Side-chain replacements in a nanobody against a Nostoc TOBE domain-containing protein

The target is a TOBE domain-containing protein from Nostoc, or possibly one domain of it: MNFISVTVSAVNDSGATVRLPGDATVMIPVKPKTLSVWDRATLGIRPKHLRLDRNNPSVNGEVLVVERLGKETYLYIKIAGGETIVVQTDGDNPARIHDYVPIYINGELCHLFDQKGEVIPKLMVIT

The starting binder is a nanobody, numbered sequentially along its chain: QVQLVESGGGLVQAGGSLRLACIASGRTLINYAVAWFRQAPGKEREFVAAIIVKFGLTYYGESVKGRFTISRDNAKNTVYLQMNRLKPEDTAVYFCAADKSFGQPGPFPELYDFWGQGTQVTVSS

All structures here are computed models of the target with the binder, and all binding outcomes are predictions, not measurements.

After the replacement of F to T at position 55 of the binder, predicted binding is reduced. In the starting design, this CDR2 phenylalanine lies against target residues V65, E67 and Y76. The variant cannot be placed reliably on the target, so its contacts are unknown, but threonine is probably too small and polar to cover the same surface.

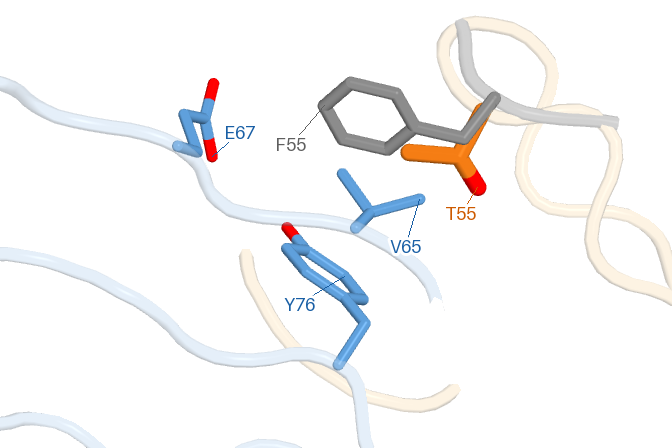
F to T at position 55, overlaid on the starting pose, with the old side chain gray, the new one orange and target V65, E67 and Y76 blue. The close-ups each come from a single predicted structure, whose polar contacts are dashed; a bond that most other predictions lack is treated as absent in the text.

The variant with G to F at position 106 is predicted to bind worse than the starting design. This CDR3 glycine only grazes the target's F3, and with phenylalanine the model finds no dependable binding arrangement. The ring may not fit, or the loop may need the backbone freedom of glycine.

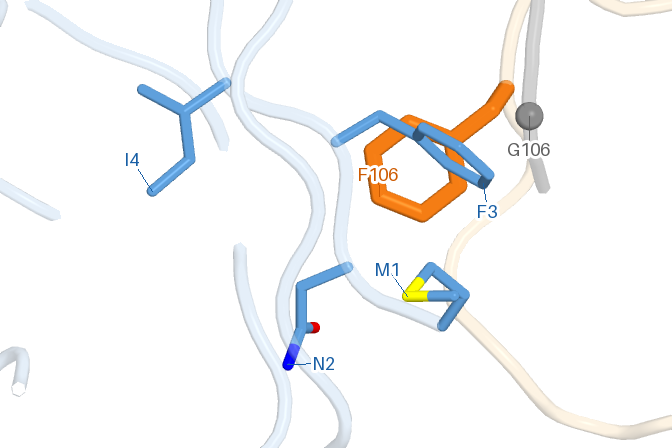
G to F at position 106, overlaid on the starting pose, near target M1, N2, F3 and I4.

Next comes F to I at position 55, which diminishes predicted binding. Isoleucine is hydrophobic like phenylalanine, yet the variant's position on the target is uncertain. Hydrophobicity alone seems insufficient here, and a broad, flat ring may be needed to span the target's V65, E67 and Y76.

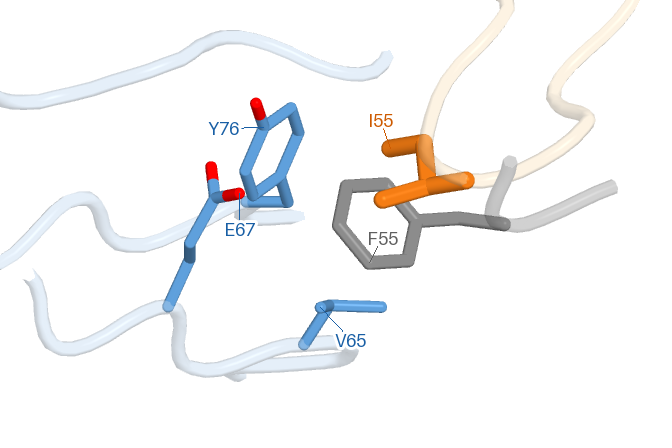
F to I at position 55, beside target V65, E67 and Y76.

With Y to D at position 59, the modeled association is disfavored relative to the starting design. This CDR2 tyrosine rests against the target's T84 and hydrogen bonds to its backbone. No trustworthy complex emerges for aspartate, which likely lacks the reach and would put a negative charge near the target's E83.

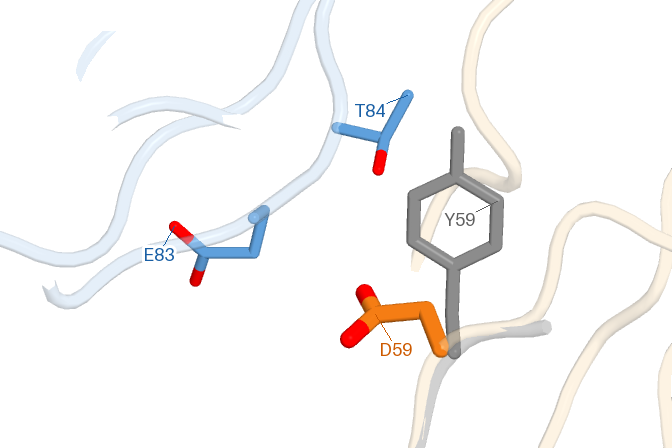
Y to D at position 59, overlaid on the starting pose, near target E83 and T84.

For F to V at position 108, predicted binding deteriorates. The CDR3 phenylalanine sits among the target's F3, T42, F113 and G117, a setting well suited to an aromatic ring. The variant's placement is unresolved, but the much smaller valine would presumably leave part of that space empty.

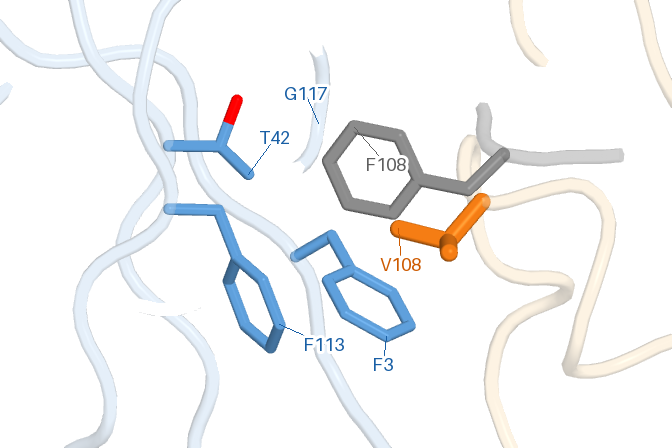
F to V at position 108, among target F3, T42, F113 and G117.

It would seem that Q to V at position 104 leaves predicted affinity lower. In CDR3, the glutamine touches the target's F3 and hydrogen bonds to its backbone. Valine's side chain cannot form hydrogen bonds, but without a reliable model of the complex the cause remains open. The starting design is still the best design so far.

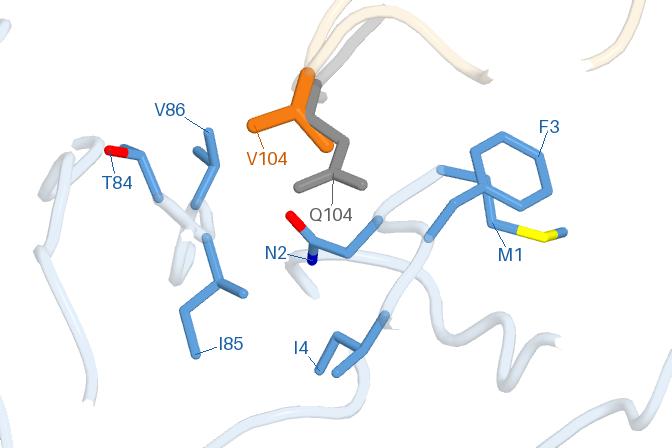
Q to V at position 104, near target M1 to I4 and T84 to V86.

After F to R at position 102, predicted binding is greatly improved. The CDR3 phenylalanine lies against the target's Y74 and shares a backbone-to-backbone hydrogen bond with its M1. Arginine keeps both and adds a salt bridge to the target's E67, while the binder's Q104 gains a hydrogen bond to target E83. Arginine likely suits this site because its long stem can rest on a ring while its charged tip reaches an acid. This variant becomes the best design so far.

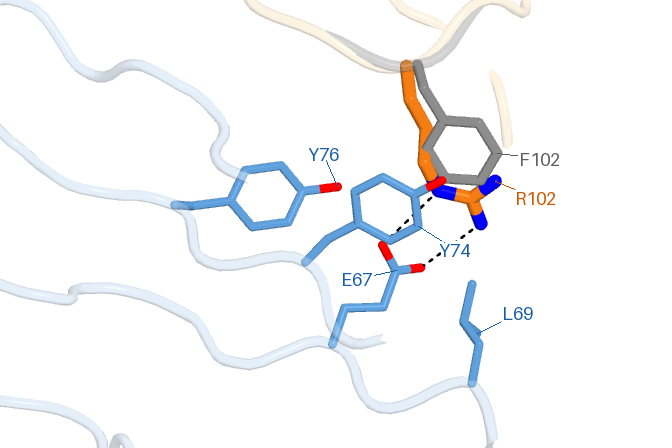
F to R at position 102, beside target E67, L69, Y74 and Y76.

The variant with Q to I at position 104 is predicted to bind about as well as the best design so far, in which the glutamine hydrogen bonds to the target's N2, F3 and E83. Isoleucine instead nestles against target M1, P47 and V86, and the binder's R102 loses its salt bridge. The new nonpolar contacts may offset the lost polar ones. Glutamine is retained.

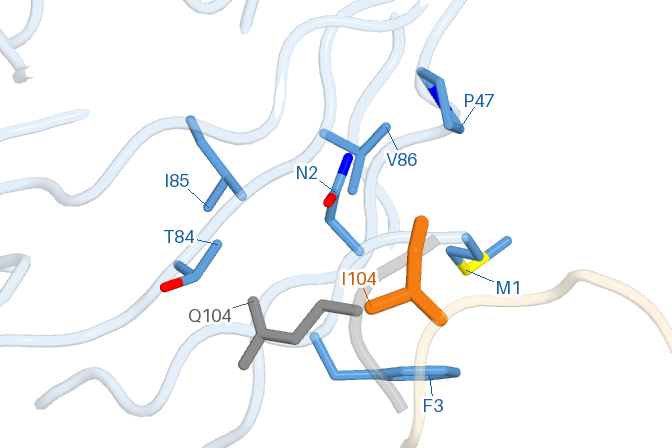
Q to I at position 104, with target M1, N2, F3, P47 and T84 to V86.

The replacement of L to M at position 57 sharply diminishes predicted binding. This CDR2 leucine leans on the target's Y76. Methionine reaches target V65 and T84 as well, but the binder's Q104 loses its hydrogen bond to target E83. Wider contact is no guarantee of a better fit, and the long, flexible side chain may unsettle the rest of the interface.

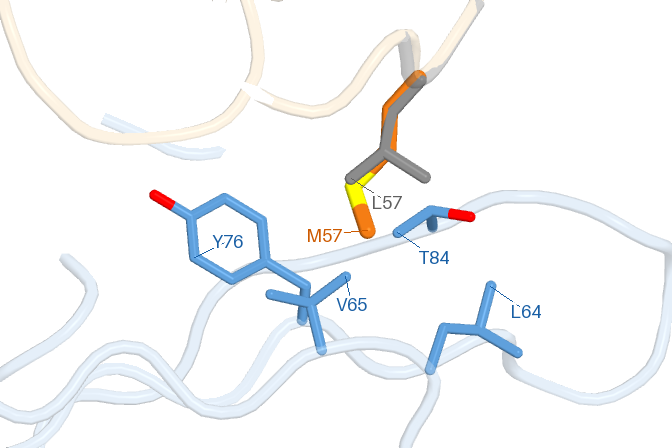
L to M at position 57, beside target L64, V65, Y76 and T84.

For the binder carrying Q to F at position 104, the predicted association is strongly disfavored relative to the best design so far. Phenylalanine gives up the hydrogen bonds to the target's N2, F3 and E83 and only brushes its M1. The backbone of the binder's R102 gains a hydrogen bond to target Y76, apparently too little to compensate. Unlike isoleucine, the ring finds almost no substitute surface.

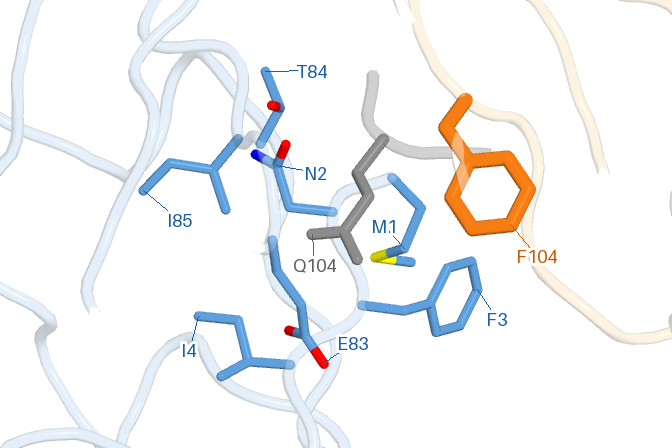
Q to F at position 104, near target M1 to I4 and E83 to I85.

With L to I at position 57, predicted binding improves. Isoleucine preserves the contact with the target's Y76 and extends it to T84. Methionine also reaches T84, so that contact alone cannot be the explanation. More plausibly, the compact, branched isoleucine fits there without disturbing hydrogen bonds elsewhere. This variant, carrying I57 and R102, becomes the best design so far.

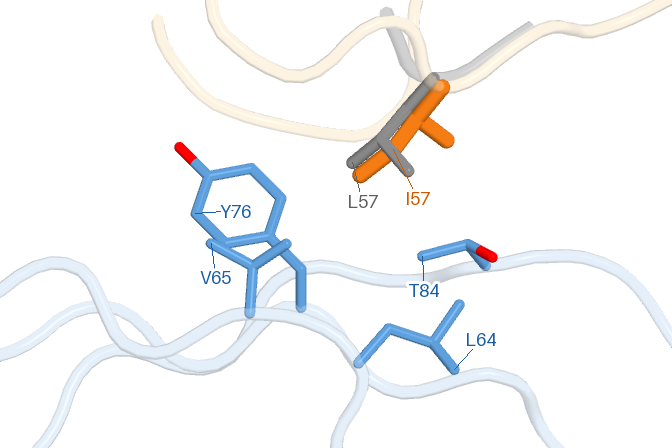
L to I at position 57, beside target L64, V65, Y76 and T84.

The replacement of Y to S at position 59 appears to leave predicted affinity much lower. Tyrosine lies along the target's E83 and T84 and hydrogen bonds to the T84 backbone. Serine makes no lasting contact, and the binder's Q104 loses its bond to the backbone of target F3. Together with the aspartate result, this suggests that a polar group is of little use here without the ring's reach and surface.

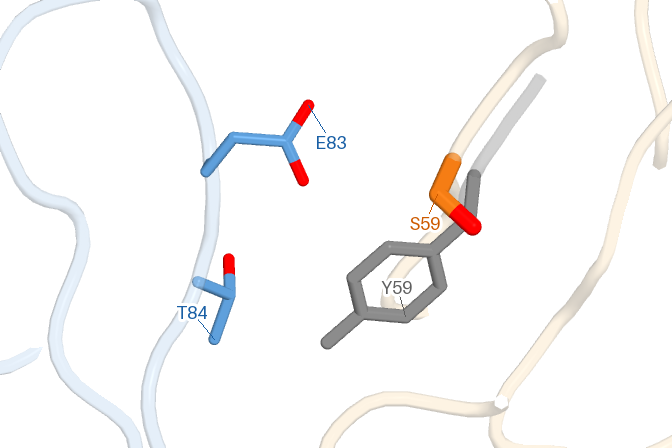
Y to S at position 59, near target E83 and T84.

After F to S at position 55, predicted binding is greatly reduced. As with threonine and isoleucine, the model cannot settle on how the variant sits. Serine offers even less surface to the target's V65, E67 and Y76, which reinforces the inference that the ring anchors CDR2.

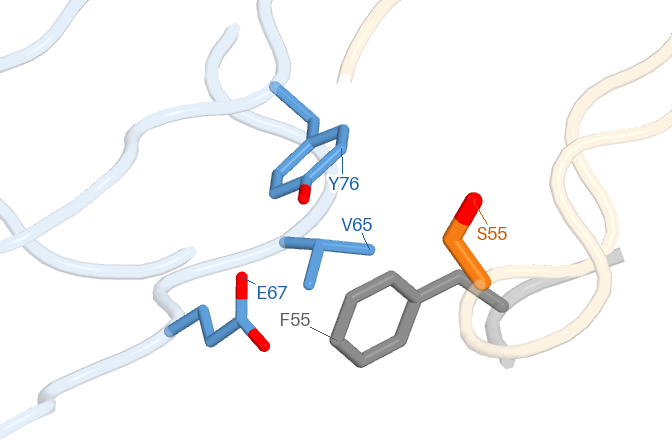
F to S at position 55, overlaid on the earlier design's pose, with target V65, E67 and Y76.

The variant with R to I at position 102 is predicted to bind worse than the best design so far. Isoleucine maintains the backbone hydrogen bond with the target's M1 and the contact with its Y74, but cannot form the salt bridge to E67. Because the other contacts survive, the comparison points to the charge pair as arginine's likely advantage.

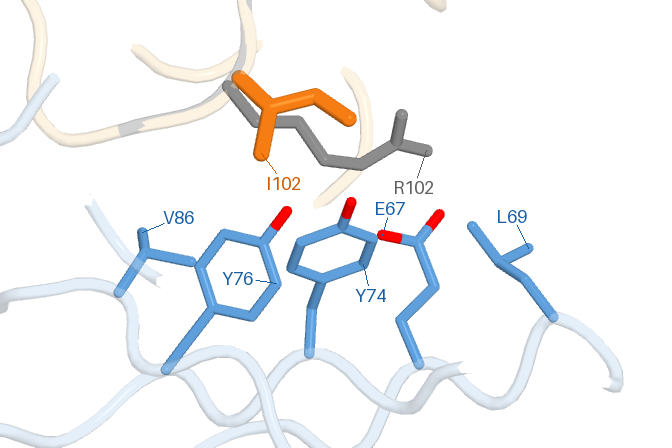
R to I at position 102, with target E67, L69, Y74, Y76 and V86.

Next is I to T at position 57, which markedly diminishes predicted binding. Isoleucine rests against the target's Y76 and T84, whereas the threonine variant has no well-defined place on the target. Threonine branches at the same carbon but is smaller and polar, so the site seems to need nonpolar bulk as well as shape.

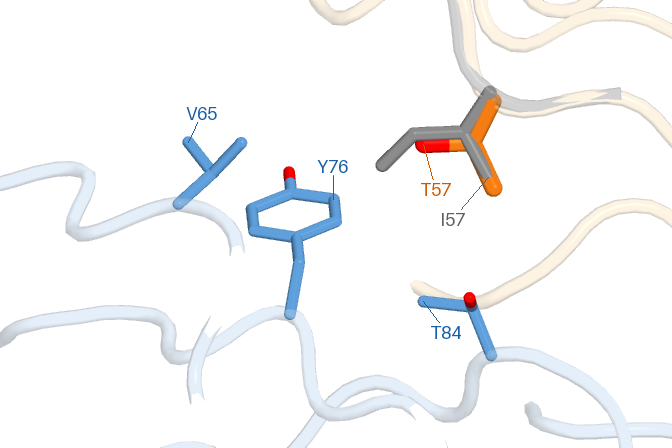
I to T at position 57, overlaid on the earlier design's pose, with target V65, Y76 and T84.

With R to T at position 102, the predicted association is weaker than for the best design so far. Arginine's contacts with the target's M1, E67 and Y74 give way to a glancing touch on Y76. The binder's Q104 also loses its hydrogen bonds to target N2 and E83, suggesting that a short, uncharged residue at 102 lets this stretch of CDR3 slip.

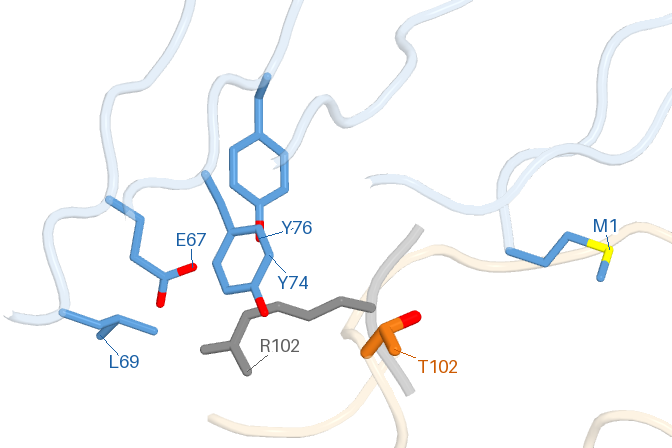
R to T at position 102, near target M1, E67, L69, Y74 and Y76.

For G to N at position 106, predicted binding deteriorates severely. Asparagine makes fuller contact with the target's F3 than glycine does. However, the binder's R102 loses its backbone bond with target M1, and its Q104 loses the bonds to target N2 and E83. Given the phenylalanine result too, a side chain here probably distorts the loop.

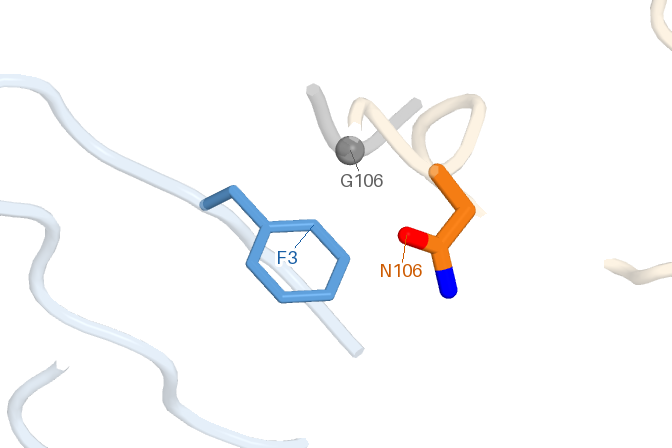
G to N at position 106, beside target F3.

It would seem that Q to S at position 104 leaves predicted affinity higher. Serine gives up glutamine's hydrogen bond to the target's E83 and its resting contacts with F3 and I4. It keeps the hydrogen bonds to target N2 and the F3 backbone, and adds a backbone-to-backbone bond with F3. A small polar side chain may let the two main chains draw closer. This replacement is carried forward.

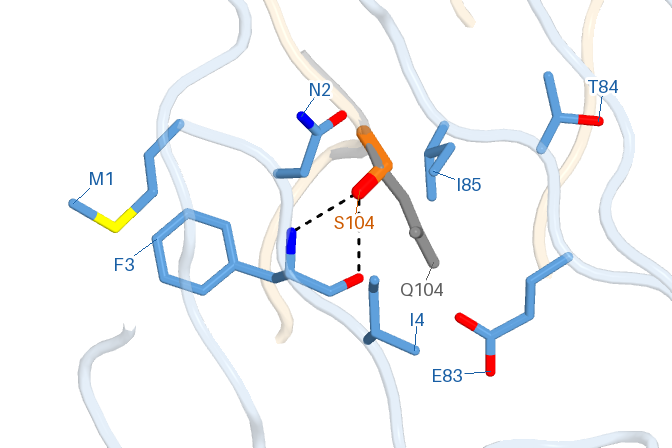
Q to S at position 104, with target M1 to I4 and E83 to I85.

The best design overall combines L to I at position 57, F to R at position 102 and Q to S at position 104. Its interface is modeled with confidence, and it is predicted to bind far better than the starting design.

Its sequence is: QVQLVESGGGLVQAGGSLRLACIASGRTLINYAVAWFRQAPGKEREFVAAIIVKFGITYYGESVKGRFTISRDNAKNTVYLQMNRLKPEDTAVYFCAADKSRGSPGPFPELYDFWGQGTQVTVSS

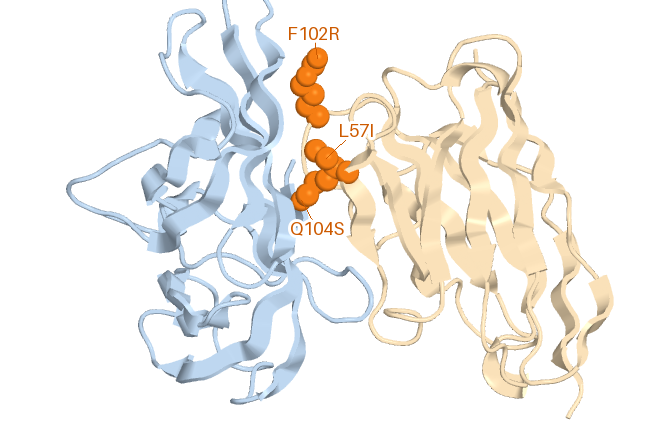
The whole final complex, with the target pale blue, the binder pale orange and the side chains that differ from the start as orange spheres.

Against the target's strand surface around V65, Y76 and T84, the predictions favor large or snugly fitting side chains in CDR2: an aromatic ring at 55, a compact hydrophobic isoleucine at 57, and a tyrosine at 59 that reaches the target's T84 backbone. The binder's I52 also touches target Y76, and its K54 pairs with target E67, though neither is varied here.

In CDR3, the predictions favor arginine at 102, which lies against the target's Y74 and gives E67 another positive partner. They favor serine at 104, where the loop hydrogen bonds along the target's N2 and F3, although glutamine and isoleucine are also workable. They favor keeping glycine at 106 and the ring at 108, which meets target T42, F113 and G117. The binder's P107 and L111, both untested, cover target F3.

The predictions disfavor smaller residues in place of the binder's rings at 55, 59 and 108, methionine or threonine at 57, an uncharged residue at 102, valine or phenylalanine at 104, and added bulk at 106. They also warn against judging a replacement by its own contacts alone, since touching more of the target can come with lost hydrogen bonds elsewhere.